Interviewer: What surface does the binder cover?

Designer: The target is a SAF domain protein from Tissierellia. Our 87-residue minibinder pairs with one of its strands, lays a helix across its largely hydrophobic helical surface and reaches nearby loops. All structures and binding effects here are computed estimates awaiting experimental confirmation.

Interviewer: The target sequence is: MLTMNGKLNELAEQGKYIKVAIVGAGKMGKGLINQMSRIKGMSPSLVVNRNIEKAVDAFLSAGIGQEDIVISNSLNKINYYLEKGKYIASEGYGHSNKG

The starting binder, our initial template, is: MRLAEYKNVNALRADEDGNLVARLASELSDEELESNWVRVSSSSEALELAQELAEEVADRPAIIVVIPDGEDDDGNPRVYIRAAIPN

The predicted pose of the binder on its target:
Amino acid sequence: MLTMNGKLNELAEQGKYIKVAIVGAGKMGKGLINQMSRIKGMSPSLVVNRNIEKAVDAFLSAGIGQEDIVISNSLNKINYYLEKGKYIASEGYGHSNKG
Amino acid sequence: MRLAEYKNVNALRADEDGNLVARLASELSDEELESNWVRVSSSSEALELAQELAEEVADRPAIIVVIPDGEDDDGNPRVYIRAAIPN
Repeated sequence: MLTMNGKLNELAEQGKYIKVAIVGAGKMGKGLINQMSRIKGMSPSLVVNRNIEKAVDAFLSAGIGQEDIVISNSLNKINYYLEKGKYIASEGYGHSNKG
Repeated sequence: MRLAEYKNVNALRADEDGNLVARLASELSDEELESNWVRVSSSSEALELAQELAEEVADRPAIIVVIPDGEDDDGNPRVYIRAAIPN
């Protein structure tokens, strides 16, 4: 009988992951990022937070090296670096970031 | 509901300049949250649901979106989760 995690394990064996975007790097978001970083076949690949330092800190606290973190608000760059296996910190405000 | 449509979501999209626009749960309507998101009340439920959704979409170009949104009146975490297809 197949387990519910069989496809994720197969992805992990291929060096692949389902990407997760977490919108909010408060206490709960930071904890989820840390826990998800340890699950086979999943990656907390995008963290959005109005305070960009909190998004970066959530990655660092999960053990992700600064060299693997990219700060960007550009969706094209975000998609490019997500495909390269990088971790993206974003403010995620679009035009409202200028307010 | 455990599943939402595997489409672009109001919570994550691009503006006219190609910049990411993300919505907090407070910026989504109650109807959107009830119709298209699954609400969970603990970190263990959130992790379990995220894994279940990831298993369902493992063969397509999808992303799991997670929006933590404080706590409910009983002090339990409020977290919204869905699968989405990025543009």

What happens with p.Ala22Ser, p.Glu27Leu, p.Glu55Ala and p.Val57Ile?

Designer: A large predicted loss. The binder's helical Glu55 hydrogen-bonds to the backbone of target Asn5 through Leu8, where a helix begins and exposed amides should suit a carboxylate. Alanine cannot do that. Binder position 22 also loses target Val48 and Gly92, and the pose shifts.

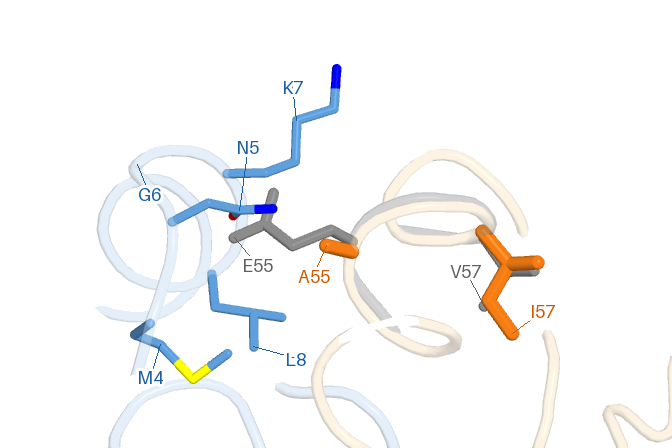
Mutations p.Glu55Ala and p.Val57Ile beside target Met4 through Leu8, with old side chains gray, new ones orange and target residues blue. The close-ups each come from a single predicted structure, whose polar contacts are dashed; the text follows the consensus of the predictions, so the two can differ.

Interviewer: And p.Ala50Leu, p.Glu55Asp, p.Ala58Ile and p.Val65Ile?

Designer: Computed binding goes down sharply. Binder Asp55 forms a salt bridge with target Lys7 but loses the backbone bonds, suggesting that reach matters as well as charge. Added packing against target Met42 and Leu11 doesn't compensate.

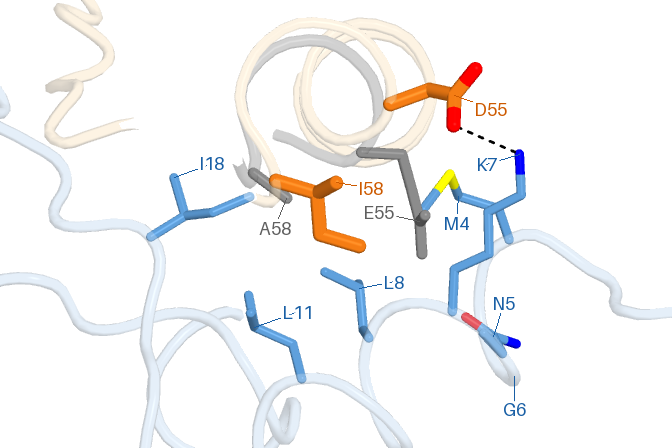
Mutations p.Glu55Asp and p.Ala58Ile near target Lys7, Leu8 and Leu11.

Interviewer: What about p.Leu12Tyr, p.Glu27Arg, p.Ala50Val and p.Glu55Leu?

Designer: They are expected to hurt. Binder Leu55 still rests against target Met4, Lys7 and Leu8, but its side chain cannot hydrogen-bond. The binder shifts, losing backbone bonds to target Asn73 and Leu75.

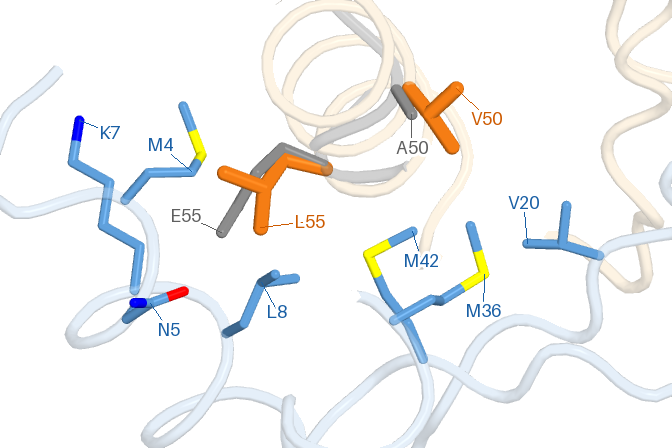
Mutations p.Glu55Leu and p.Ala50Val near target Met4, Leu8 and Met42.

Interviewer: How about p.Arg23Ser, p.Glu27Met, p.Glu55Asp and p.Ile64Arg?

Designer: Predicted affinity decreases greatly. This mutant cannot be placed reliably, so explanations are tentative. It shortens binder Glu55 and puts a charge where binder Ile64 meets the target's hydrophobic Val20.

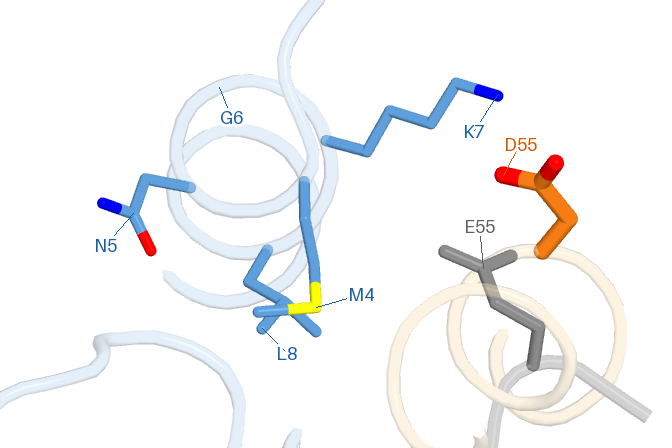
Mutation p.Glu55Asp with target Met4 through Leu8.

Interviewer: What do p.Ala4Ser and p.Leu24Gly do?

Designer: They bring a predicted gain, and this mutant becomes the template. The contacts don't explain why. Both are binder loop positions: 4 has no lasting contact either way, and 24 merely stops grazing target Arg50.

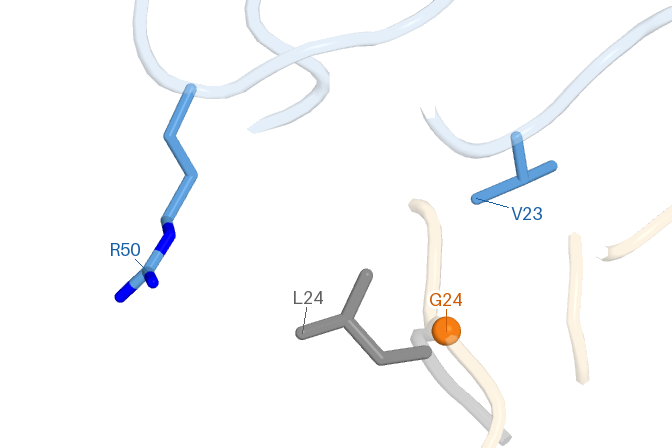
Mutation p.Leu24Gly near target Val23 and Arg50.

Interviewer: And p.Leu20Gln with p.Ile64Trp?

Designer: The modelled interface deteriorates badly. In a shifted pose, binder position 20 loses target Asn73 and Ile78, while binder Trp64 loses backbone pairing with target Lys19 and Ala21. Added polarity in one strand or bulk in the other could be responsible.

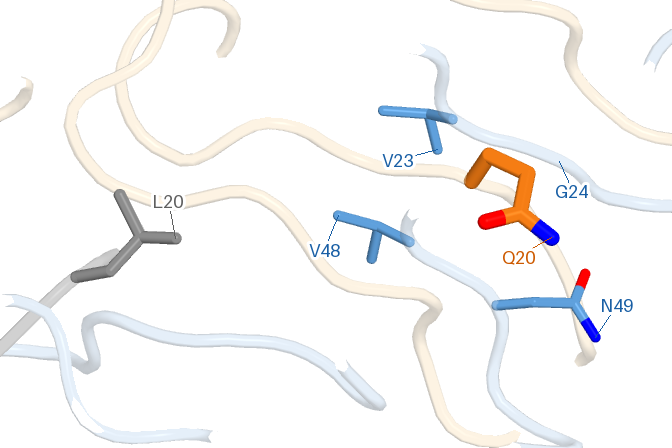
Mutation p.Leu20Gln near target Val23 and Val48, with the old binder laid onto the new pose.

Interviewer: What follows from p.Glu55Pro, p.Ile64Val and p.Val66Met?

Designer: A predicted loss. Strand pairing survives, and binder Met66 adds packing against target Val20, Leu32 and Met36. But proline, a poor fit within helices, gives up binder Glu55's contacts, which probably outweighs that.

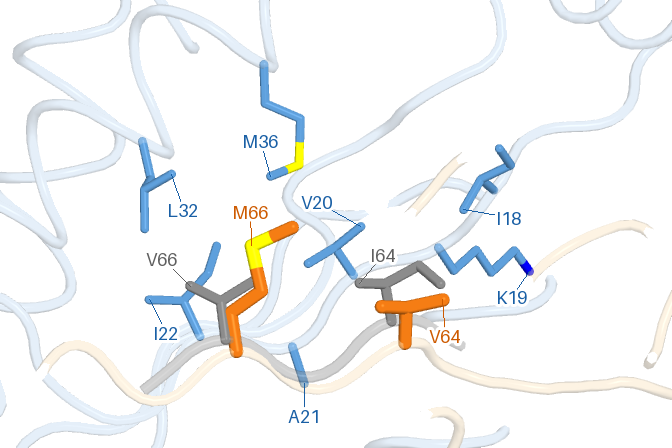
Mutations p.Val66Met and p.Ile64Val near target Val20, Leu32 and Met36.

Interviewer: How do p.Gln51Asn, p.Ala54Lys and p.Pro68Trp fare?

Designer: Computed binding goes down steeply, although binder Trp68 gains a backbone bond to target Val23. Binder Lys54 loses alanine's contacts with target Leu8 and Met42, and neighboring Glu55 loses its bonds to target Lys7 and Leu8. A long, charged residue may fit that hydrophobic patch poorly.

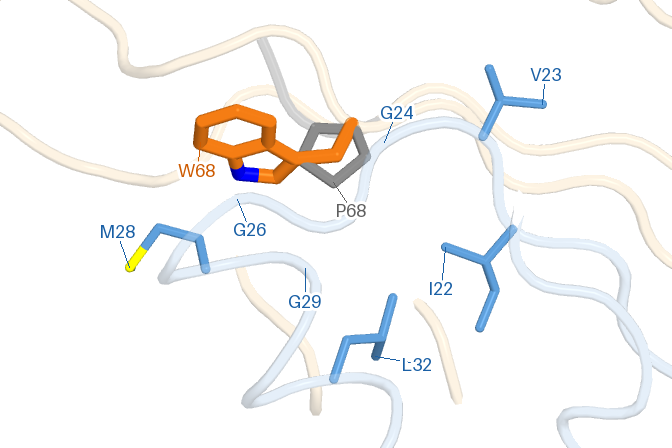
Mutation p.Pro68Trp near target Val23, Met28 and Gly29.

Interviewer: What about p.Leu12Lys, p.Ala54Trp and p.Glu55Thr?

Designer: That combination is expected to hurt considerably. Binder Trp54 also trades target Leu8 and Met42 for Leu11, perhaps because of its bulk. Binder Thr55 only brushes target Met4, leaving the helix start without its hydrogen-bond partner.

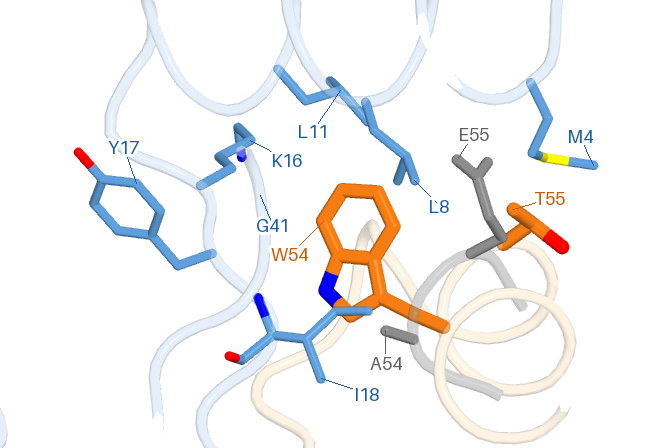
Mutations p.Glu55Thr and p.Ala54Trp near target Met4, Leu11 and Ile18.

Interviewer: And p.Val21Ile, p.Ile63Val, p.Val65Ser and p.Pro77Leu?

Designer: Predicted affinity decreases markedly. The smaller binder Val63 hardly reaches target Lys19, and the pose moves, breaking backbone bonds to target Asn73 and Leu75. Serine may weaken the binder's strand, but no single cause is isolated.

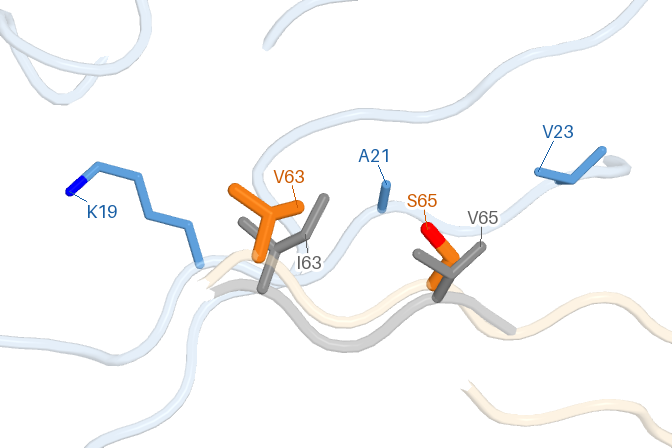
Mutations p.Ile63Val and p.Val65Ser beside target Lys19, Ala21 and Val23.

Interviewer: What happens with p.Arg2Asn, p.Ile67Leu and p.Pro68Val?

Designer: Computed binding goes up, and all three enter the template. Unlike proline, valine has a backbone amide hydrogen, and binder Val68 now bonds to target Val23 from the loop just past the paired strand. Binder Asn2 adds a hydrogen bond to target Asn79, while binder Leu67 retains packing against target Val23. The credit may be shared.

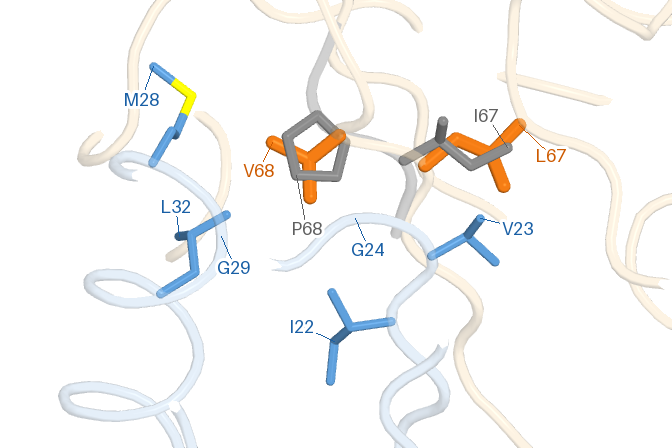
Mutations p.Pro68Val and p.Ile67Leu near target Val23, Gly24 and Met28.

Interviewer: How about p.Asp17Phe, p.Leu20Ser, p.Ala58Glu and p.Val68Tyr?

Designer: The predicted loss is large. Binder Tyr68 keeps the backbone bond, but the pose shifts, binder Ser20 loses target Asn73 and Ile78, and the Asn2 bond from binder to target disappears. Losing leucine's hydrophobic anchor plausibly contributes.

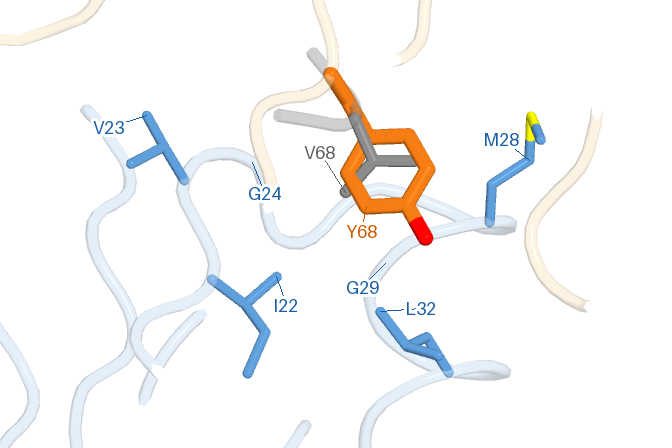
Mutation p.Val68Tyr near target Ile22, Met28 and Leu32.

Interviewer: And p.Ala22Ile with p.Asp69His?

Designer: The modelled interface deteriorates substantially, with little local explanation. Binder Ile22 keeps alanine's contacts, and binder Asp69 has only glancing ones to lose. Elsewhere, binder Glu27 loses a salt bridge to target Arg50.

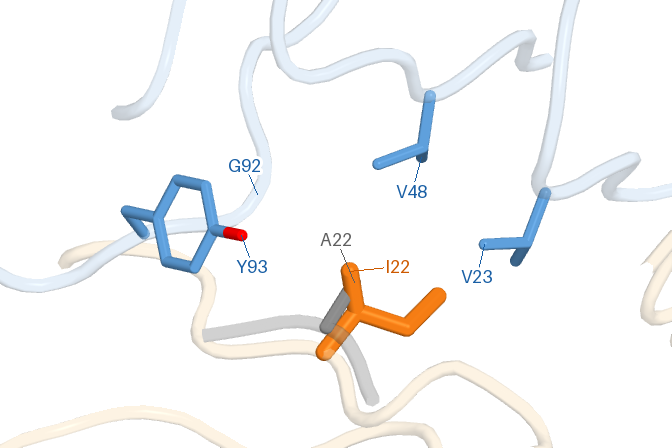
Mutation p.Ala22Ile near target Val23, Val48 and Gly92.

Interviewer: What do p.Ser43Ile, p.Gln51Arg, p.Ile63Leu and p.Val68Ser do?

Designer: Predicted affinity increases, making this mutant the template. Binder Ser68 keeps its backbone pairing, and its hydroxyl adds bonds to the backbone of target Val23 and Gly24. On the binder helix, Ile43 extends hydrophobic packing to target Gly31 and Leu32, though Arg51 gives up target Ile39 and Met42. Binder Leu63 settles against target Lys19. Their separate contributions are unknown.

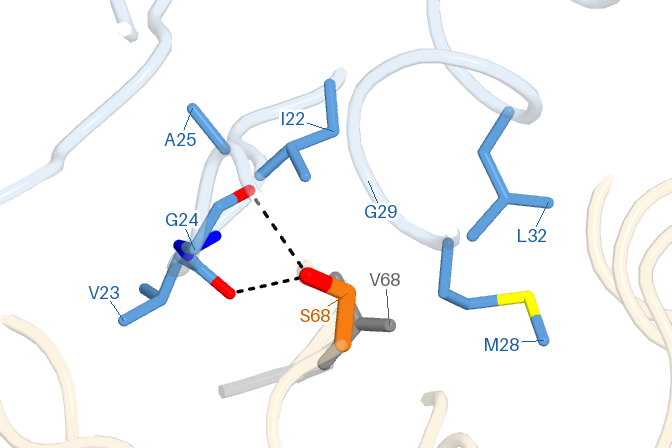
Mutation p.Val68Ser near target Val23, Gly24 and Met28.

Interviewer: What about p.Val21Lys and p.Glu55Trp?

Designer: They are expected to hurt a great deal. Binder Trp55 lies against target Met4 and Lys7 without glutamate's hydrogen bonds, and binder Lys21 loses close contact with target Tyr93. Bulk appears to be no substitute for those interactions.

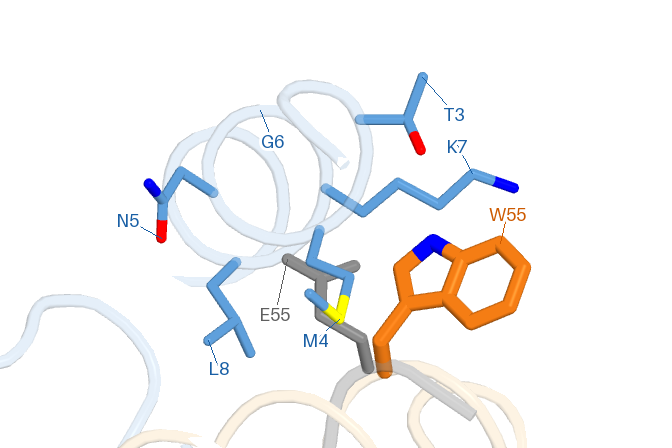
Mutation p.Glu55Trp beside target Thr3 through Leu8.

Interviewer: And p.Leu12Lys, p.Ala54Leu, p.Glu55Gln and p.Ile64Leu?

Designer: Computed binding goes far down. Binder Leu64 preserves the strand contacts, but binder Leu54 loses target Leu8 and Met42, and Gln55 beside it disengages. The missing charge or the larger neighbor could explain that.

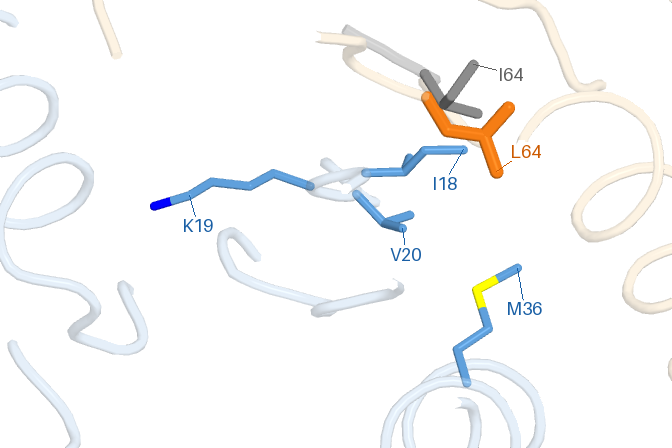
Mutation p.Ile64Leu near target Ile18, Lys19 and Val20.

Interviewer: How do p.Arg23Ile, p.Glu27Ile, p.Leu47Val and p.Ala62Asp fare?

Designer: Predicted affinity decreases sharply. The shorter Val47 on the binder helix keeps target Gln35 but loses Leu32 and Met36. That lost packing may outweigh binder Asp62's new backbone bond to target Lys19.

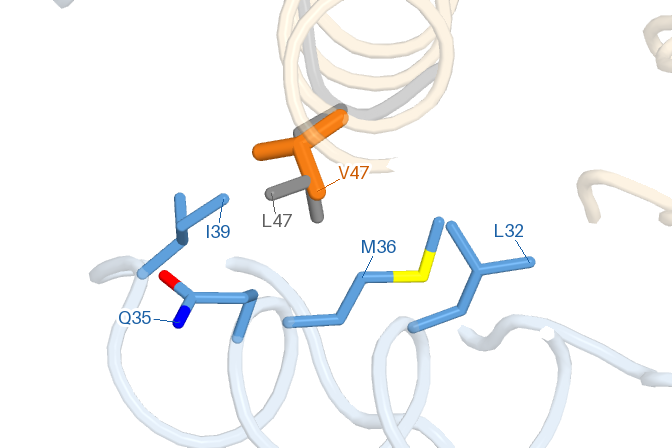
Mutation p.Leu47Val near target Leu32, Gln35 and Met36.

Interviewer: Which design is best overall?

Designer: The current template, with a large predicted gain over the start. It carries p.Arg2Asn, p.Ala4Ser, p.Leu24Gly, p.Ser43Ile, p.Gln51Arg, p.Ile63Leu, p.Ile67Leu and p.Pro68Ser.

Its sequence is: MNLSEYKNVNALRADEDGNLVARGASELSDEELESNWVRVSSISEALELARELAEEVADRPALIVVLSDGEDDDGNPRVYIRAAIPN

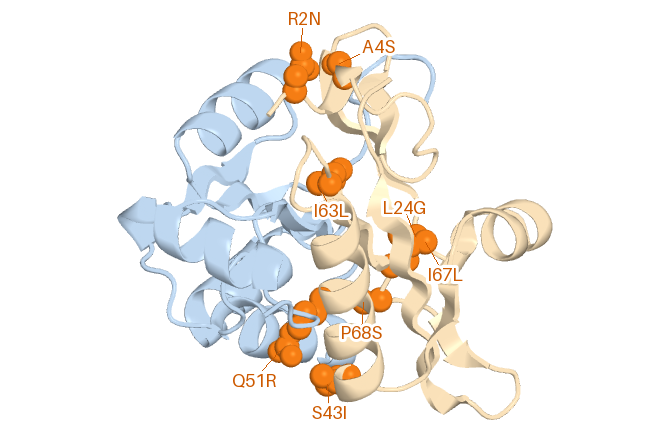
The final complex, with the target pale blue, the binder pale orange and side chains that differ from the start as orange spheres.

Interviewer: What does this target want from a binder?

Designer: The predictions favor hydrogen bonds to its backbone, flanked by hydrophobic packing, though mutations always come in groups, so individual preferences are inferred. Binder positions 64 and 66 pair with the target strand and seem suited to aliphatic side chains. Position 68 extends that pairing when it has a free amide, and serine adds its hydroxyl. Binder Glu55 caps the start of a target helix, and every mutant replacing it shows a predicted loss.

Around these, the predictions favor a binder with small Ala54, hydrophobic Leu20, Ile43 and Leu47, and polar Asn2. They disfavor enlarging position 54, making 20 polar, shortening 47, or placing arginine or tryptophan at 64.